Designing a minibinder for a CVNH domain-containing protein

The target is a CVNH domain-containing protein from Rhizobiaceae.

Target sequence: MRSLALFAACGCVSGVSIAAPTFLDGAYGNAEGCIYAKTGESSGADAFFLLNDEGITTATAYCQFEGTAAKTASGFSIRTRCDAEGEVGPKETVALDRSAMGYTIRFNDGTTWGPLSQCRR

Starting binder: SPIALTERILRIIRKILKRLFKIRREVRRRLREFFERAAARGLSPGNPSVRRVERRFRRFIQYLNREIIKYKAEYREAERFLEALRAAA

Here is the predicted structure of the unmutated complex.
Amino acid sequence: MRSLALFAACGCVSGVSIAAPTFLDGAYGNAEGCIYAKTGESSGADAFFLLNDEGITTATAYCQFEGTAAKTASGFSIRTRCDAEGEVGPKETVALDRSAMGYTIRFNDGTTWGPLSQCRR
Amino acid sequence: SPIALTERILRIIRKILKRLFKIRREVRRRLREFFERAAARGLSPGNPSVRRVERRFRRFIQYLNREIIKYKAEYREAERFLEALRAAA
Repeated sequence: MRSLALFAACGCVSGVSIAAPTFLDGAYGNAEGCIYAKTGESSGADAFFLLNDEGITTATAYCQFEGTAAKTASGFSIRTRCDAEGEVGPKETVALDRSAMGYTIRFNDGTTWGPLSQCRR
Repeated sequence: SPIALTERILRIIRKILKRLFKIRREVRRRLREFFERAAARGLSPGNPSVRRVERRFRRFIQYLNREIIKYKAEYREAERFLEALRAAA
């Protein structure tokens, strides 16, 4: 099974889809994540970070955003649940802190990812 | 039905991802063990024979990483499609 694009190509499944609210002004990532966002292809590098309105993707995890982002003094907070190599973690609220360098993702346990720069285009 | 077909596709992709994660964990474990054995024999990470083995492992890990990212994206796409189908029903 190579691609699910065939389902999309058979017709627009558009009329009843509720678009996820856009709260970021584009995608954010490191170099590898931003190349993936532009091209749809990953180099396979272990250092991979991509942040967008749908969630956070790394080489080890996917953290799906749930619900609506809440605006904060430094950026946003949003609920997420990470699936790390098939192990689903608890739901938590993460902070997305904006700076001149982009966004830094901050988890409840103090773990941070970033800063992630805005991907060009 | 389209819903049932899409649900089956999601289950298949999830199984593929679980297998890819398992293989990557095993390959990473074997690489770590290789470094431990090399160090026990006094061979540094800079030794040409050690680097050669490391490059083979890293190339395979890179392949697995590419496959994993691809199937994660396909899983999300199928989920969105399933949501749309259910909303239209």

Every structure and binding outcome here comes from computation, and nothing has been measured.

1. What does Ile69Leu, in the binder's second helix, do to the starting design? Prediction: it is predicted to bind better. Ile69 rests against target Tyr36, Ser42 and Phe48, whereas Leu69 keeps only Phe48, and the binder shifts on the target. The two side chains are the same size, but leucine branches farther from the backbone and generally suits a helix better. That may allow a more comfortable fit against the aromatic ring. This design becomes the parent, the running best on which further replacements are made and against which they are judged.

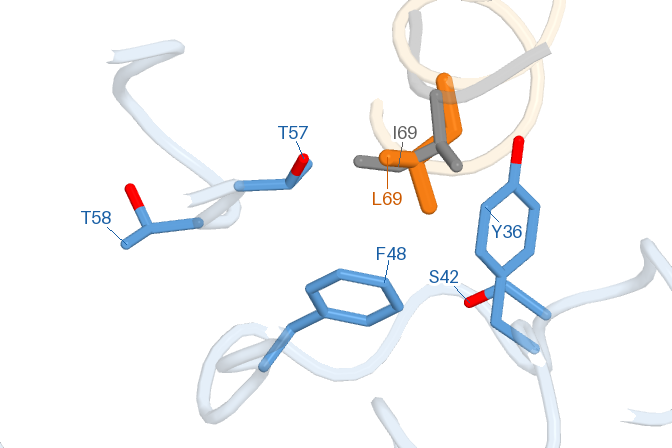
Ile69Leu, with the old side chain in gray, the new one in orange, and target residues including Tyr36, Ser42 and Phe48 in blue. Here and below, any dashes link polar atoms that lie close in one sampled model; the text goes by what most predictions agree on, which may be fewer bonds.

2. What happens with Val27Thr in the first helix and Gln62Arg in the second? Prediction: the pair outperforms the parent in silico. Binder position 27 has no lasting contact with the target before or after, and Arg62 lies against target Gly44 just as the glutamine does. The binder shifts again, and its Phe81 meets target Val13. Extra positive charge may suit this acidic region, but the contacts offer no clear explanation, and neither replacement can be credited alone. Both are carried forward.

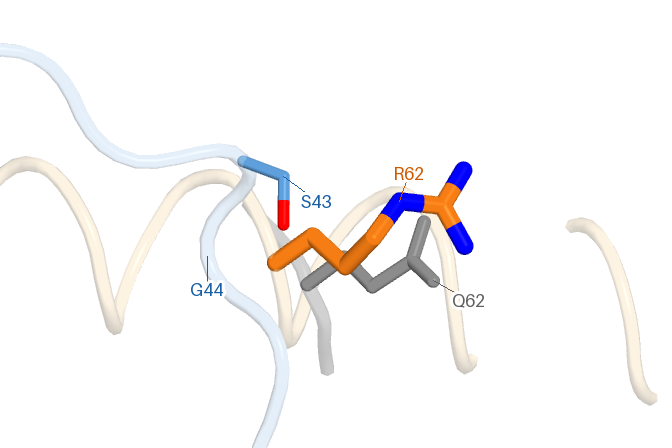
Gln62Arg beside target Ser43 and Gly44.

3. How does Lys72Met, in the second helix, fare? Prediction: predicted affinity is much higher. Lys72 hydrogen-bonds to the backbone of target Thr58 and Ala61, while Met72 simply nestles against Ala61. Methionine offers similar reach without a charge, which plausibly avoids the cost of drawing lysine away from water. As the binder resettles, its Lys18 contacts target Gly86 and forms a salt bridge with Glu87, and its Phe21 reaches target Thr60. Binder Arg24 gives up its salt bridge to target Glu85. Some of the gain may therefore come from the first helix. Met72 joins the parent.

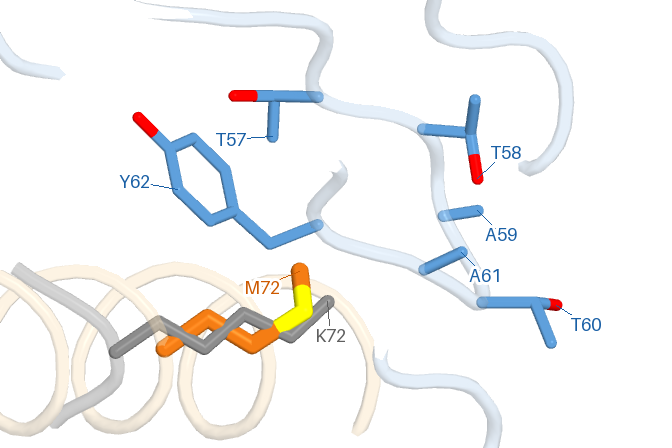
Lys72Met alongside the target stretch from Thr57 to Tyr62.

4. What is the effect of Phe35Lys in the first helix? Prediction: predicted affinity is essentially unchanged. Neither side chain makes steady contact with the target, which probably explains why trading an aromatic ring for a charge matters so little. The parent keeps Phe35.

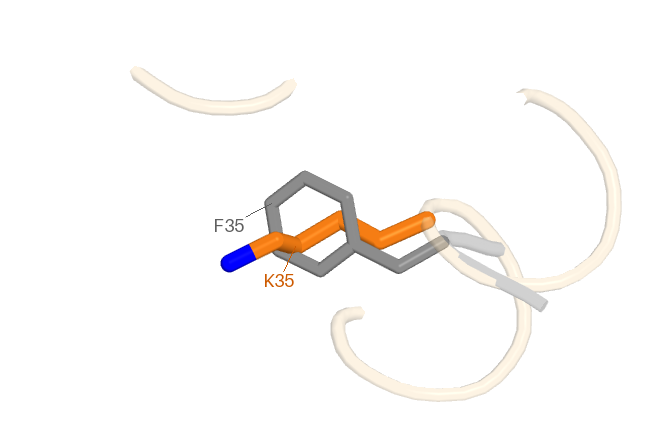
Phe35Lys, with no target residue near enough to be drawn.

5. What comes of combining Phe21Asn in the first helix with Asn65Arg in the second? Prediction: the design is predicted to bind far worse. Phe21 covers target Thr60 and Glu85, but the smaller, polar Asn21 reaches only Glu85. Asn65 sits against target Gly44 and hydrogen-bonds to its backbone and to Asp46. Arg65 touches both residues and forms a salt bridge with Asp46, but the backbone bond is gone. Binder Arg24 also loses its hydrogen bonds to target Ala59 and Thr60, although it and binder Met72 now lean on Thr60. Lost aromatic packing and disturbed hydrogen bonding are both plausible causes, and this round cannot separate the replacements. Neither is kept.

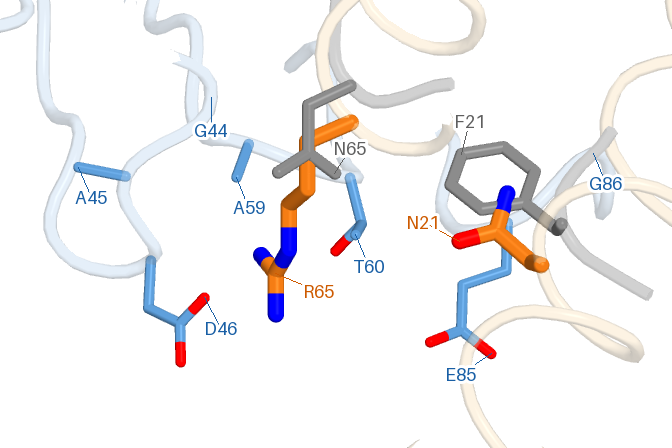
Phe21Asn and Asn65Arg among target residues including Gly44, Asp46, Thr60 and Glu85.

6. How does the design respond to Lys18Leu in the first helix? Prediction: it underperforms the parent in silico. Lys18 lies along target Gly86 and pairs its charge with Glu87, whereas leucine only grazes Glu85 and Gly86. The binder also loses Phe21's packing and Arg24's hydrogen bond at target Thr60, along with Met72's contact with target Ala61. New salt bridges, from binder Arg14 to target Asp83 and binder Arg24 to target Glu85, apparently do not compensate. This acidic loop seems to prefer lysine's length and charge, and Lys18 stays.

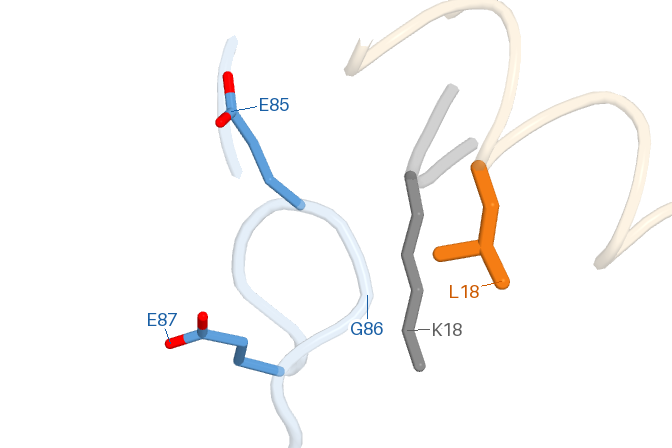
Lys18Leu next to target Glu85, Gly86 and Glu87.

7. What does Arg76Leu do in the second helix? Prediction: predicted affinity is much lower. In the parent, Arg76 rests on target Tyr62. With leucine, the binder is modelled in a different placement altogether, where Leu76 meets target Asn30, Phe49, Trp113, Gly114 and Leu116. That largely hydrophobic patch looks like a natural home for leucine, but the contacts belong to another arrangement and do not add to the existing one. Arginine may help hold the binder at its original site. The replacement is dropped.

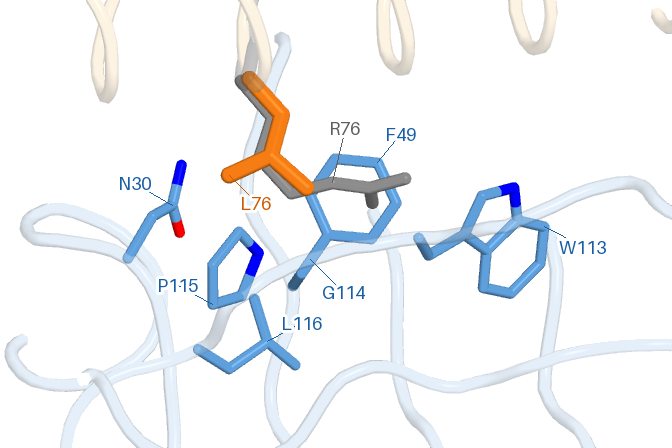
Arg76Leu, with the old binder overlaid on the new pose, near target residues including Asn30, Phe49, Trp113 and Leu116.

8. What follows from Leu5Arg and Arg25Gly, both in the first helix? Prediction: the design is predicted to bind about as well as the parent. Binder position 5 has no stable target partner in either form. Arg25 makes a salt bridge with target Glu85, and glycine leaves no steady contact there. That bridge may be dispensable, as ion pairs exposed to water often are, though the replacements could also offset each other. The parent is unchanged.

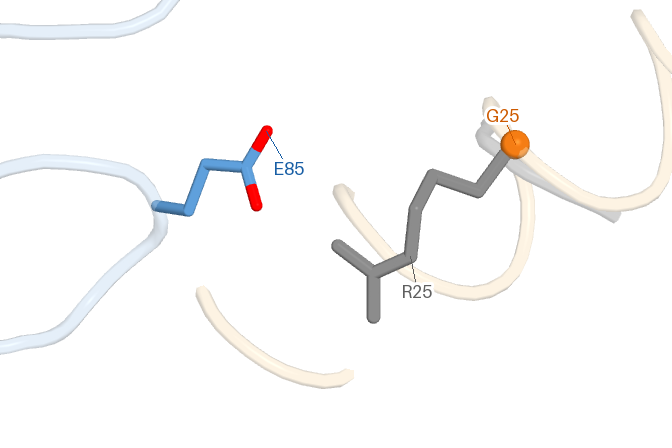
Arg25Gly beside target Glu85.

9. How does Arg14Tyr, in the first helix, compare with the parent? Prediction: it underperforms by a wide margin in silico. Arg14 lies against target Gly86, which tyrosine merely brushes. The salt bridge from binder Lys18 to target Glu87 disappears, as do the contacts of binder Phe21 and Arg24 with target Thr60, while Arg24 pairs with target Glu85 again. The pattern resembles round 6, suggesting that flexible, positive side chains at this loop help align the rest of the helix. Arg14 is retained.

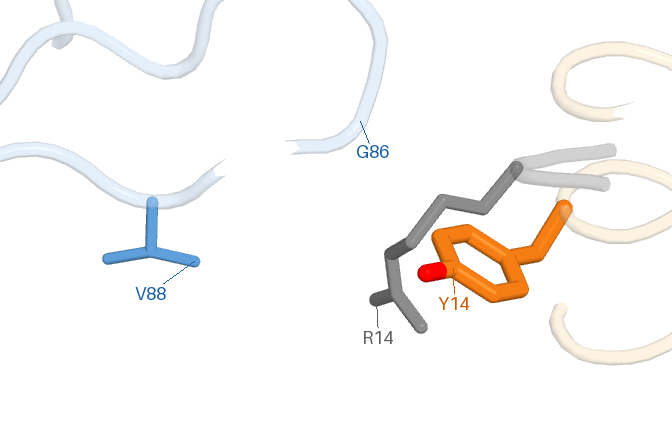
Arg14Tyr near target Gly86 and Val88.

10. What happens with Leu5Tyr, near the start of the first helix? Prediction: it is level with the parent in silico. Neither leucine nor tyrosine engages the target consistently. Together with round 8, this suggests that binder position 5 lies outside the working interface. Leu5 remains.

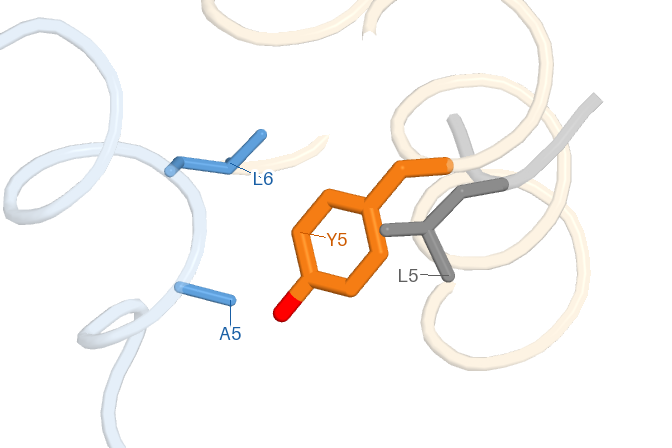
Leu5Tyr with target Ala5 and Leu6.

11. What is the effect of Arg76Gln in the second helix? Prediction: the variant is predicted to bind worse. Glutamine still rests on target Tyr62, and binder Arg80 gains packing against target Glu54, so the contacts alone do not explain the decline. Arginine's broad, positive tip may suit the tyrosine ring and its acidic surroundings better than a neutral group does, which would also fit the leucine result. The parent keeps Arg76.

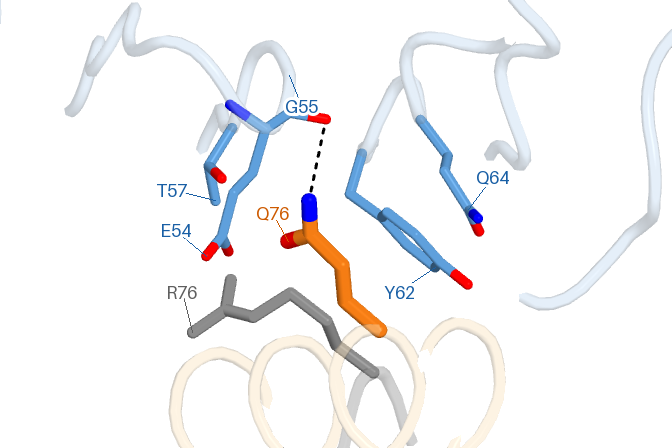
Arg76Gln among target residues including Glu54, Tyr62 and Gln64.

12. How does Phe81Ile, late in the second helix, fare? Prediction: predicted affinity stays about the same. Although Phe81 meets target Val13 in round 2, it has no persistent contact in the current parent, and isoleucine makes none either. The ring appears to contribute little to predicted binding. The replacement is not adopted.

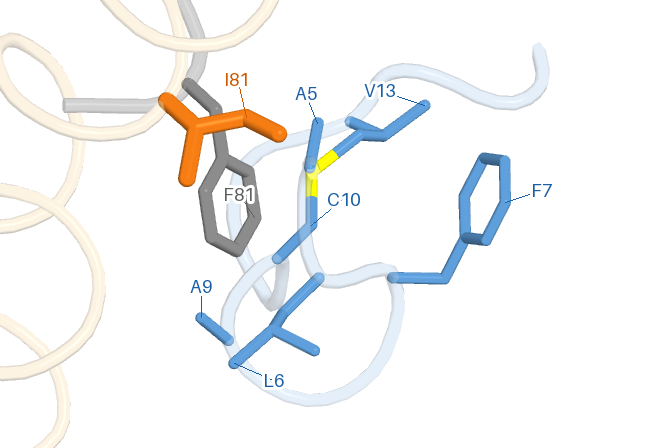
Phe81Ile near target residues including Leu6, Phe7, Cys10 and Val13.

13. What does Phe81Tyr do at the same position? Prediction: it roughly matches the parent in silico. Tyrosine adds a hydroxyl capable of hydrogen bonding, yet like phenylalanine it finds no steady partner on the target. The position seems tolerant of both aromatic and aliphatic side chains, and Phe81 stays.

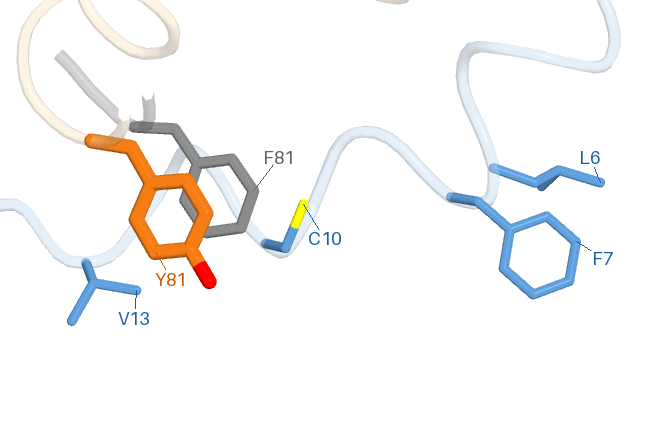
Phe81Tyr with target Leu6, Phe7, Cys10 and Val13.

14. What comes of Leu69Tyr in the second helix? Prediction: this design is predicted to bind much worse. Leu69 touches only target Phe48. Tyrosine contacts target Gly44, Phe48 and Ala59 and hydrogen-bonds to the backbone of Ala45 and Asp46. The binder shifts, bringing its Leu17 and Met72 onto target Tyr62 and its Ala73 onto target Tyr36. However, binder Arg24 loses its hydrogen bond to target Thr60, and binder Arg66 loses its bond to the backbone of target Ser43. The bulky ring probably gains its contacts by pushing the binder out of a better fit. Leu69 is retained.

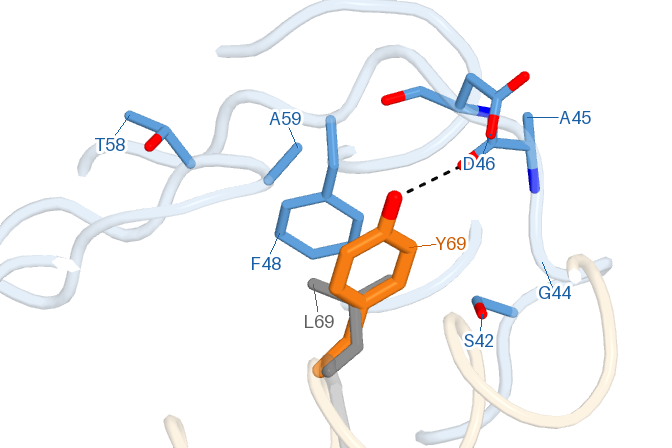
Leu69Tyr among target residues including Gly44, Ala45, Asp46, Phe48 and Ala59.

15. How does the design respond to Arg24Glu in the first helix? Prediction: predicted affinity is far lower. Arg24 hydrogen-bonds to target Thr60 and to the backbone of target Ala59. Glutamate loses these bonds and puts a negative charge close to target Asp46, and the binder shifts. Removing a hydrogen-bond donor and introducing repulsion probably both contribute. The parent keeps Arg24.

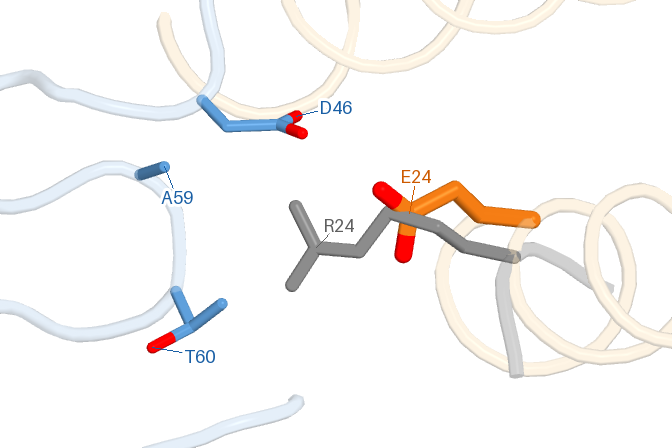
Arg24Glu beside target Asp46, Ala59 and Thr60.

16. What happens with Tyr71Met in the second helix? Prediction: the variant is predicted to bind much as the parent does. Neither residue holds a steady contact with the target. Neighbors in a helix point about a hundred degrees apart, which may be why methionine matters at binder position 72 and makes little difference here. Tyr71 remains.

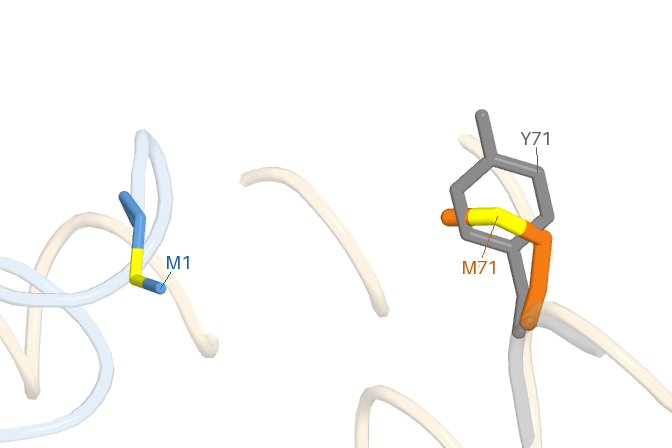
Tyr71Met with target Met1.

The best design overall is the parent formed in round 3, carrying Val27Thr, Gln62Arg, Ile69Leu and Lys72Met. It is predicted to bind far better than the starting design, and its interface is modelled with confidence.

Final binder: SPIALTERILRIIRKILKRLFKIRRETRRRLREFFERAAARGLSPGNPSVRRVERRFRRFIRYLNREILKYMAEYREAERFLEALRAAA

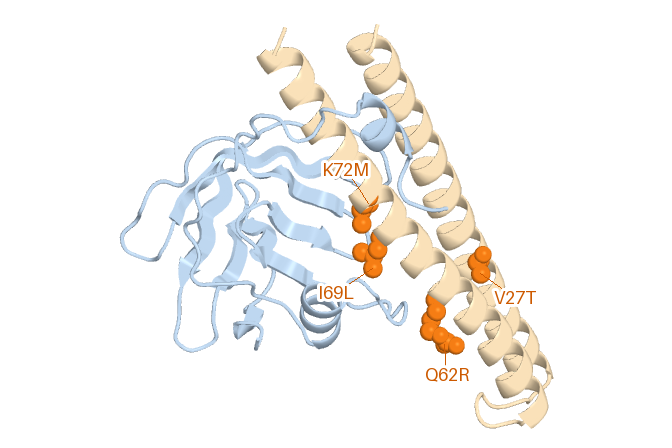
The whole final complex, with the target in pale blue, the binder in pale orange, and side chains that differ from the start as orange spheres.

On the binder's first helix, the predictions favor long, positive side chains facing the target's acidic loops: Arg14 and Lys18 at the loop containing target Gly86 and Glu87, and Arg24 donating hydrogen bonds to target Ala59 and Thr60. On the second helix, they favor medium-sized hydrophobic residues, Leu69 against target Phe48 and Met72 against target Ala61, followed by Arg76 on target Tyr62. The binder's aromatic Phe21, at target Thr60 and Glu85, and its compact, polar Asn65, at target Gly44 and Asp46, also look worth keeping, though they are tested only together.

The predictions disfavor negative charge at binder position 24, a bulky ring at 69, and the neutral residues tried at 14, 18 and 76. Binder positions 5, 35, 71 and 81 tolerate the replacements tried, and salt bridges to target Glu85 appear optional. Designs that gain new contacts while losing the hydrogen bond from binder Arg24 to target Thr60 repeatedly underperform in silico, so the predictions favor preserving that fit over enlarging the interface.